Q: How does a binder grip a helical surface where leucines lie among charged side chains, covering the greasy parts while giving the charges suitable partners? That is the problem at this site on a Streptomyces NadR/Ttd14 AAA domain-containing protein.

The target sequence is: MVTCKPVRIGVLGTHSTGKTTLLKRIQTALADRGLTVDRTGQLARRAAKMGLPKMQHHTITSTEWIIAQGIADELAALARGNDVVLADRAVFDALAYLRAAAQHRGELLHGLELERLRLLAATQTPKYDLLLATVLDPDMPVDTGHDYDPRYRRLVDRHVHDLLAEDAIAHQRVTSDSAGQGRAVELALQLCHKEQLV

The starting minibinder, 81 residues long, is: NENRRLMRNPQVKRFVRKYIRMIERSVEAMRRAGDPTYDEAFRLLQELRQAVRDEDFAAFMATLDAVIPVIMGWEARERRR

This is the structural model for those sequences.
């Protein structure tokens, strides 16, 4: 199957909302249709290996690194010529983590530094053909294998959806249940089918 | 060119306009306070405005990186009052 241009799908949302499963389902479904998928990710882990703070300890600096590296990773994925670029944590997600981290610590972010980062992220948001935002479901079991803090997780969820609304960013909300994820997979398949029919 | 395309993008334009308004408020507060760095902040604000007129995203970002420390320096002095 050949497309005219790569389809770009971004996934964002607080941790432990089924993003890993959703990404695997999307990737598998697209591969089953003969499409090649290039998946980016692991930015927070890579930042931590460099000694940058993570999660509730995020700073302006760690967030800027994540945004810049995320942009570079997506550009590299586009250059590889796959049919679909699947961004595990769209660049905008890092802003939500930063705002939540500052709130969690009781700190005020400097308005000008925060808005500079929002401007950088805003250059990337229009480039996604589909943006999927996972929604926290308090009734779903939580994987406790991460540095888990339930207040921070809820703050991240709130900031993700607040930023999407504040900036009027087009997206699709994805609940963590199998049917909700299935609807998101169908949207990805429909998007890629439309690109091939043109 | 990409600089011009970014400055024409509606979402980018919204953030650029918001950012300029934030800086305008700070520079006006610096003027009223008689802060000695006001002239520098005002010059940089005019450069930001020119970058918008020129549709030059790179110039806008470079000037932004220069004006932020000036305003933050004034804000720190205000907190000590």
């Amino acid at each position: 199957m050949v497309t005219c241009k790569p389809v770009r799908i971004g996934v964002l949302g607080t941790h432990s909302t089924g993003k890993t499963t959703l990404l695997k389902r999307i990737q598998t479904a697209l591969a089953d249709r003969g499409l090649t998928v290039d998946r980016t990710g692991q930015l927070a882990r890579r930042a931590a290996k460099m000694g940058l703070p993570k999660m509730q300890h995020h700073t302006i600096t760690s967030t800027e690194w994540i945004i810049a590296q995320g942009i570079a990773d997506e550009l590299a994925a586009l250059a590889r010529g796959n049919d679909v670029v699947l961004a595990d944590r769209a660049v905008f997600d890092a802003l939500a983590y930063l705002r939540a981290a500052a709130q969690h610590r009781g700190e005020l972010l400097h308005g000008l530094e925060l808005e500079r980062l929002r401007l950088l992220a805003a250059t990337q948001t229009p480039k996604y053909d589909l943006l999927l935002a996972t929604v926290l479901d308090p009734d779903m079991p939580v994987d406790t294998g991460h540095d888990y803090d339930p207040r921070y997780r809820r703050l991240v969820d709130r900031h993700v959806h607040d930023l999407l609304a504040e900036d009027a960013i087009a997206h699709q909300r994805v609940t963590s249940d199998s049917a909700g994820q299935g609807r998101a997979v169908e949207l990805a398949l429909q998007l890629c089918h439309k690109e091939q029919l043109v | 060119n990409e600089n011009r395309r970014l400055m024409r993008n509606p979402q980018v334009k919204r953030f650029v306009r918001k950012y300029i308004r934030m800086i305008e408020r700070s520079v006006e507060a610096m003027r009223r306070a008689g802060d000695p760095t006001y002239d520098e902040a005002f010059r940089l604000l005019q450069e930001l405005r020119q970058a918008v007129r020129d549709e030059d995203f790179a110039a806008f970002m470079a000037t932004l990186d220069a004006v932020i420390p000036v305003i933050m320096g004034w804000e720190a002095r205000e907190r000590r009052r």

A: The design approaches it mainly with helices 2 and 4, which meet target leucines L112, L119 and L120 and the charged E115, R116 and R118 beside them. Every residue numbered above 100 belongs to the target, and every substitution is in the binder. The structures, and the verdicts on whether binding improves, weakens or holds, all come from computation rather than measurement.

Q: Each step is compared with the incumbent, the best design so far. What does N9→M + I23→L do to the starting design?

A: Predicted affinity increases, and this becomes the incumbent. In a binder loop, N9 only grazes target P126, whereas methionine lies against both T123 and P126. On helix 2, L23 settles against L112, which isoleucine hardly reaches. Elsewhere, binder Y19 loses a hydrogen bond to the R116 backbone, and binder R5 comes near the like-charged K127. Better nonpolar packing probably outweighs those costs, though neither substitution can be credited alone.

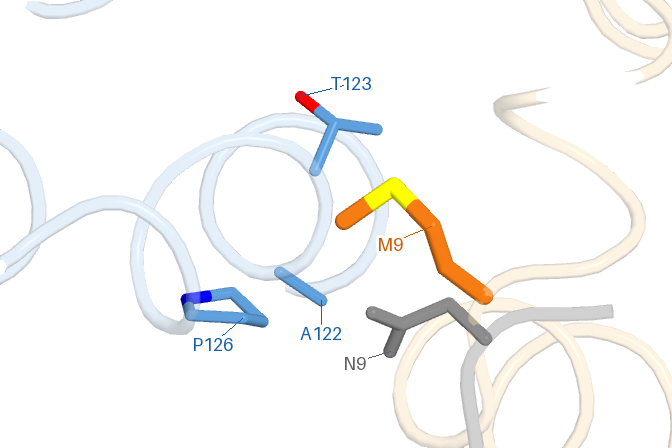
N9→M beside target A122, T123 and P126, with the old side chain gray, the new one orange and target residues blue. The close-ups each come from a single predicted structure, whose polar contacts are dashed; the discussion ignores those that don't recur across predictions.

Q: What about E75→I, on helix 4?

A: It is computed to be strongly unfavorable. Glutamate rests against target H110 and hydrogen-bonds to it, while the isoleucine variant has no reliably modelled binding arrangement. An isoleucine side chain cannot form that bond, which suggests that H110 needs a polar partner.

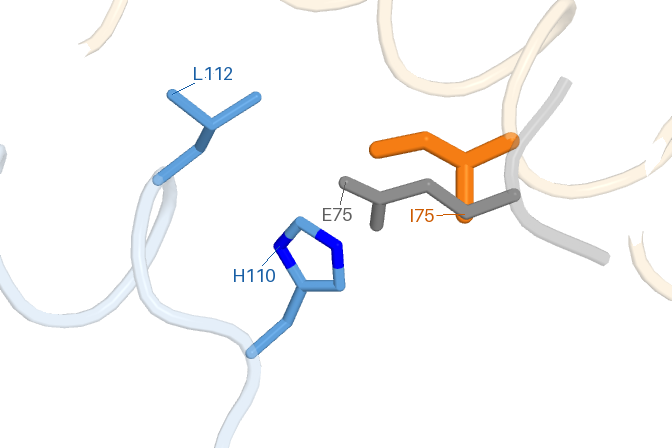
E75→I with target H110 and L112.

Q: How does F60→L + I68→W fare on the same helix?

A: The pair is expected to reduce affinity greatly. In the incumbent, F60 contacts target L119 and I68 contacts R116, but the variant cannot be placed with confidence. Shrinking one side chain could leave a gap, and enlarging the other could crowd the interface. This step cannot separate the two effects.

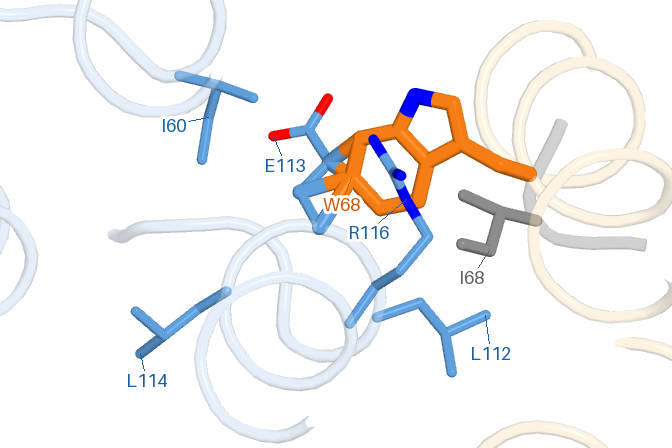
I68→W among target I60, L112, E113, L114 and R116.

Q: And Q11→E, on helix 2?

A: That is predicted to be deleterious. Glutamine sits against target P126, and with glutamate the binding geometry becomes uncertain. The two side chains are nearly the same shape, so the likely cost is a negative charge beside a nonpolar ring that cannot compensate for it.

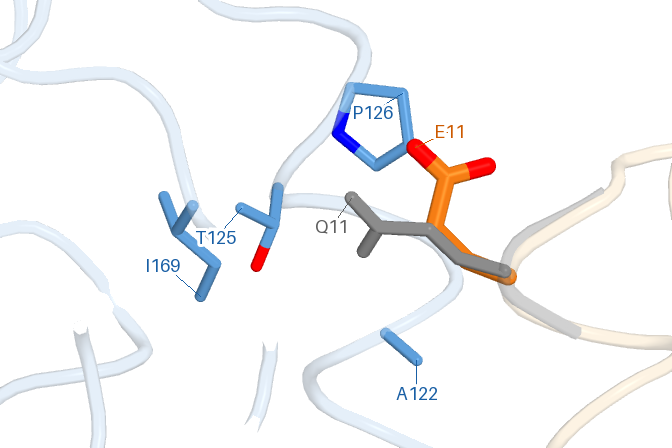
Q11→E, overlaid on the incumbent's pose, near target A122, T125, P126 and I169.

Q: What happens with F15→L, a turn further along?

A: The substitution is predicted to be neutral, so the incumbent stays. Phenylalanine touches target R118, L119, A122 and D167, while leucine keeps R118 and L119. Binder Q11 also leaves P126, and binder M61 leaves R116. The ring's extra reach apparently contributes little.

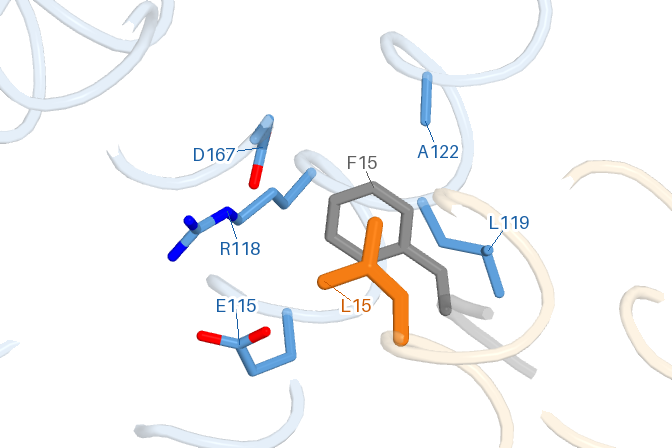
F15→L with target E115, R118, L119, A122 and D167.

Q: What does D65→W do on helix 4?

A: Predicted affinity decreases sharply. Aspartate forms a salt bridge with target R116, and no dependable complex emerges with tryptophan. Removing the arginine's charge partner is a plausible cause, as is forcing a large ring into a short side chain's space.

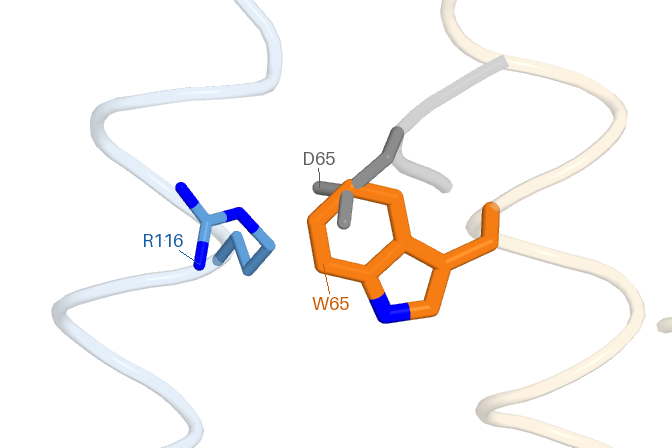
D65→W beside target R116.

Q: And M61→N, on that helix too?

A: It is predicted to be highly deleterious. Methionine stretches across target R116, L119 and L120, whereas the asparagine variant finds no convincing placement. A short, polar amide is probably a poor cover for these leucines.

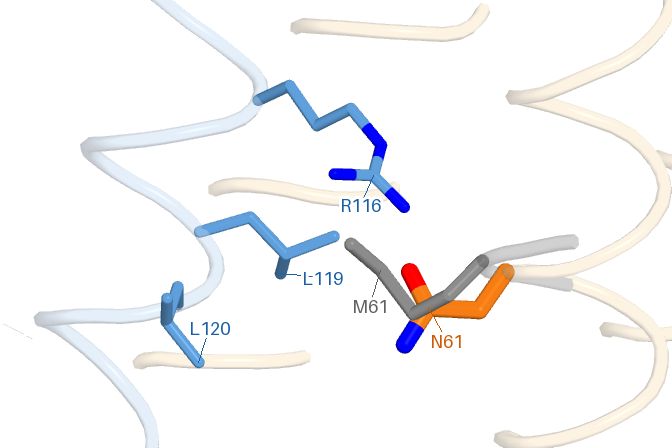
M61→N with target R116, L119 and L120.

Q: Back on helix 2, how does F15→Y compare?

A: Predicted affinity is essentially unchanged, and tyrosine is not adopted. It keeps the ring's packing and adds hydrogen bonds to target R118 and D167. Binder Q11 shifts from P126 to A122, and binder K18 gains packing against E115. New hydrogen bonds need not pay, perhaps because exposed groups give up similar bonds to water.

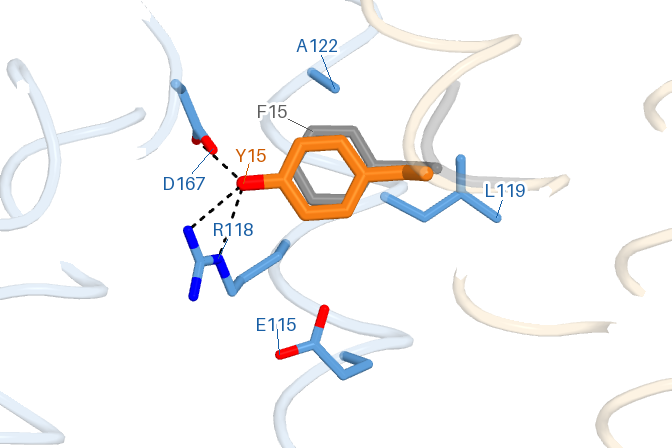
F15→Y among target E115, R118, L119, A122 and D167.

Q: What about F15→A?

A: This too is computed to be neutral, leaving the incumbent in place. Alanine retains only the contact with target L119, while binder V12 picks up A122 and binder K18 leans on E115. Those neighbors may compensate, but bulk at position 15 seems dispensable.

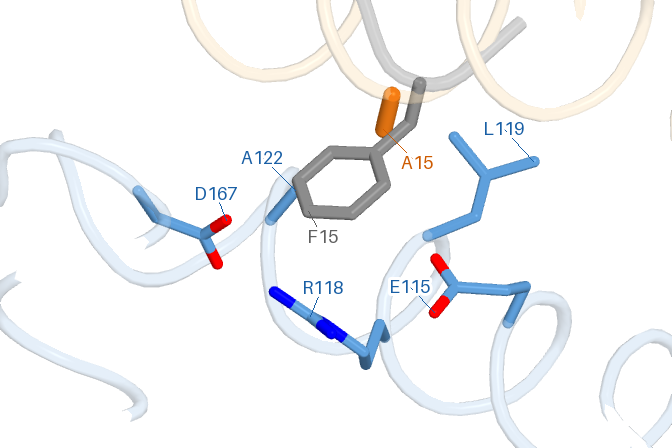
F15→A facing target E115, R118, L119, A122 and D167.

Q: What is the result of F57→H, on helix 4?

A: It is expected to reduce affinity severely. This phenylalanine covers target L119 and T123, and with histidine the binder's position is unresolved. The smaller, more polar ring presumably suits that largely nonpolar patch less well.

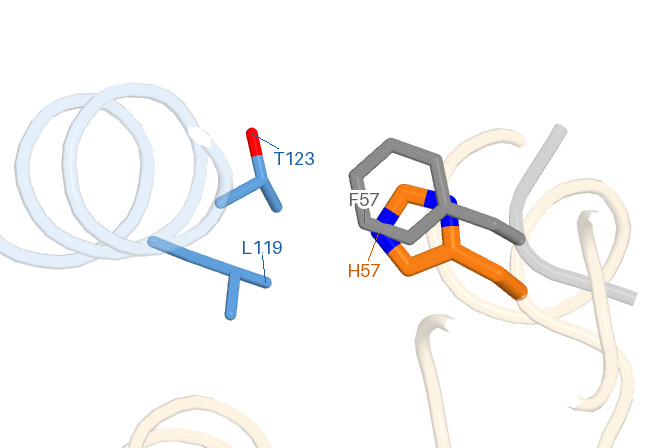
F57→H beside target L119 and T123.

Q: How does E75→R turn out?

A: It is computed to be unfavorable, though less so than isoleucine. Like glutamate, arginine touches and hydrogen-bonds to target H110, while packing against R116 passes from binder M61 to L64. The contacts do not clearly explain the loss. One inference is that the hydrogen bond helps and a negative charge helps further.

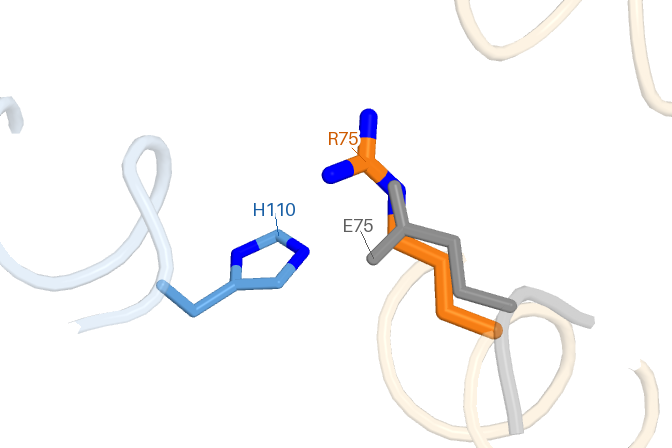
E75→R next to target H110.

Q: And M61→Q?

A: Predicted affinity decreases steeply. Methionine's contacts with target R116, L119 and L120 give way to a complex too uncertain to interpret. Glutamine is close to methionine in length yet fares like asparagine, which points to polarity as the trouble with both.

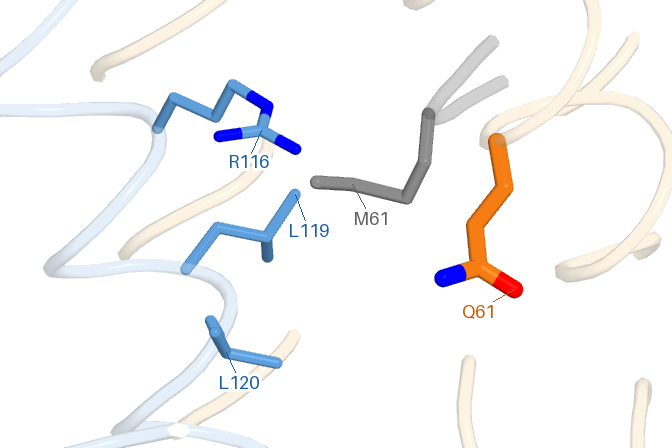
M61→Q near target R116, L119 and L120.

Q: What comes of D65→E?

A: The substitution is predicted to be strongly deleterious. The charge that pairs with target R116 remains, yet no trustworthy binding mode results. Taken with the tryptophan variant, this suggests that the salt bridge depends on aspartate's short reach, with little room for even an extra methylene.

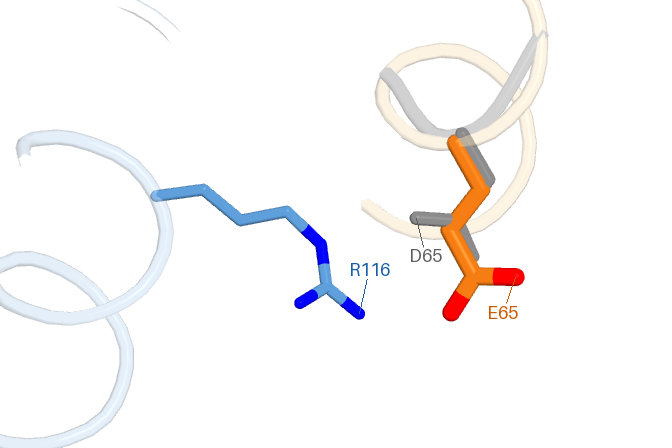
D65→E, overlaid on the incumbent's pose, beside target R116.

Q: What does F15→H do?

A: It is predicted to be beneficial, and joins M9 and L23 in the new incumbent. Histidine gives up phenylalanine's contact with target A122, still lies against R118 and L119, and hydrogen-bonds to E115 and D167. Binder K18 gains packing on E115 and binder M61 loses R116, but both shifts also occur in neutral variants. Since tyrosine reaches D167 without benefit, the advantage may come from a compact ring linking both acidic residues.

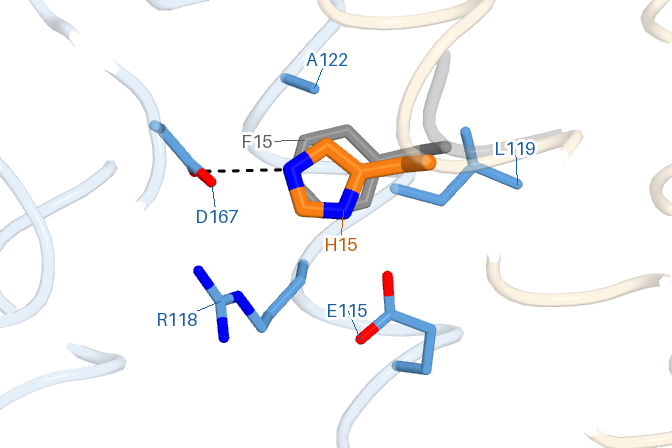
F15→H with target E115, R118, L119, A122 and D167.

Q: How about M22→A + L64→F, on helices 2 and 4 respectively?

A: Together they are computed to be very unfavorable. Methionine spans target G111, L112 and E115, where alanine makes no lasting contact. F64 presses against L112, E115, R116 and L119, whereas leucine only skims the latter two. Meanwhile, binder V16 loses L119, K18 loses its packing on E115, and Y19 loses its hydrogen bond to the L112 backbone. The ring may wedge helix 2 away, or the missing methionine may be responsible. Either way, added contacts at one position can accompany a poorer interface overall.

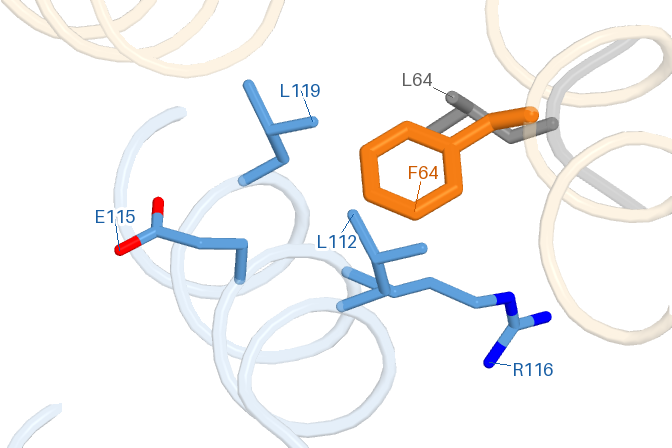
L64→F among target L112, E115, R116 and L119.

Q: What follows from R5→M + R14→Y?

A: The pair is predicted to be neutral and is not carried forward. On helix 1, methionine removes the positive charge near target K127 but finds no stable contact. On helix 2, tyrosine merely brushes D167, whose backbone the arginine hydrogen-bonds to. Relieved repulsion may offset the lost bond, or neither may matter much.

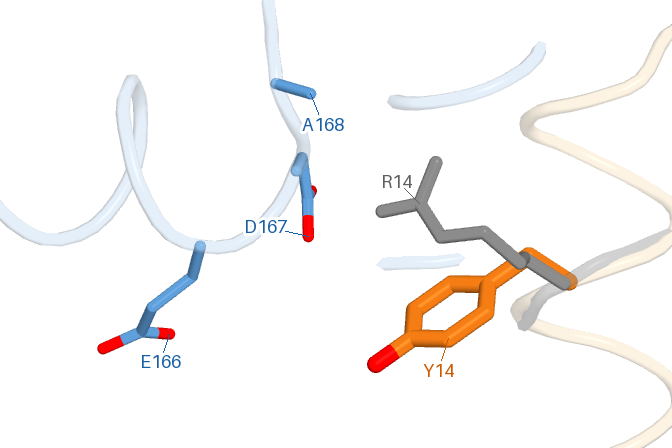
R14→Y near target E166, D167 and A168.

Q: What does F57→H do in the incumbent that carries H15?

A: Predicted affinity decreases, less drastically than before, and phenylalanine stays. Here the histidine can be placed: it loses target L119 and scarcely reaches T123. That supports the idea that this position needs a full hydrophobic ring.

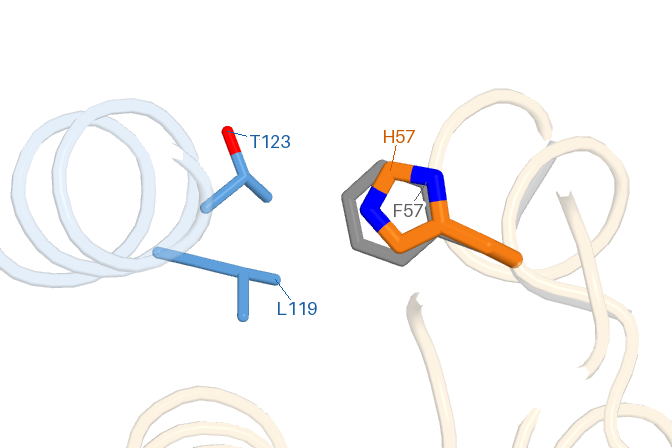
F57→H in the H15 design, with target L119 and T123.

Q: And Y19→L, on helix 2?

A: It is expected to enhance affinity greatly, and becomes the incumbent. Tyrosine contacts target L112, E115 and R116 and hydrogen-bonds to the L112 backbone. Leucine gives up that bond and nestles against E115 and L119. Binder V12 also gains L119, and binder M61 regains R116. The smaller, nonpolar side chain probably lets both helices fit more closely, which seems worth more than the hydrogen bond.

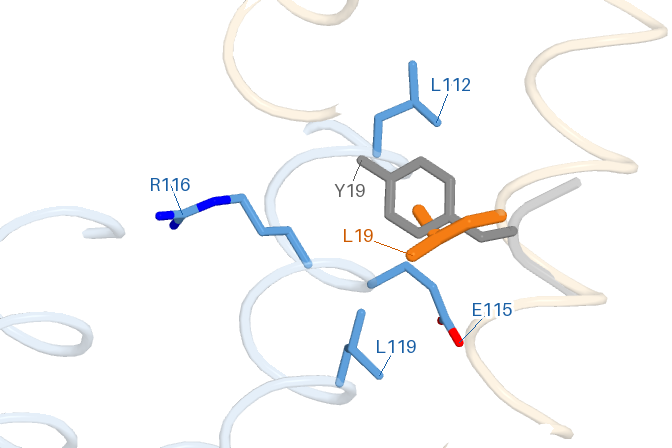
Y19→L with target L112, E115, R116 and L119.

Q: Which design is best overall?

A: The one carrying N9→M + F15→H + Y19→L + I23→L. Its predicted affinity is far above that of the start, and its interface is modelled with confidence.

Its sequence is: NENRRLMRMPQVKRHVRKLIRMLERSVEAMRRAGDPTYDEAFRLLQELRQAVRDEDFAAFMATLDAVIPVIMGWEARERRR

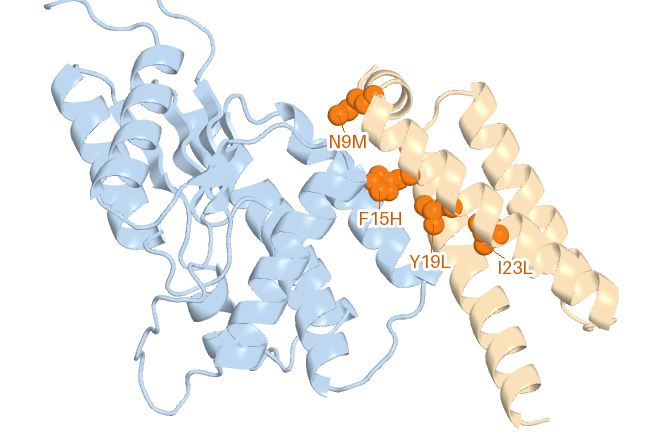
The whole final complex, with the target pale blue, the binder pale orange and the side chains that differ from the start as orange spheres.

Q: What does this target want from a binder?

A: The predictions favor a snug hydrophobic cover over target L119 and its neighbors, with binder leucine at 19, phenylalanine at 57 and methionine at 61. M9 and L23 extend that cover toward P126 and L112, though their benefit is seen only jointly. Keeping binder M22, F60, L64 and I68 is also favored, again on the evidence of paired substitutions.

Around that core, the predictions prefer closely matched polar partners: aspartate at 65 for target R116, glutamate at 75 for H110, and histidine at the otherwise tolerant position 15 for E115 and D167. They disfavor polar replacements at 57 and 61, a negative charge at 11, a longer side chain at 65, and a nonpolar or positive one at 75. Fit appears to matter more here than simply adding contacts or hydrogen bonds.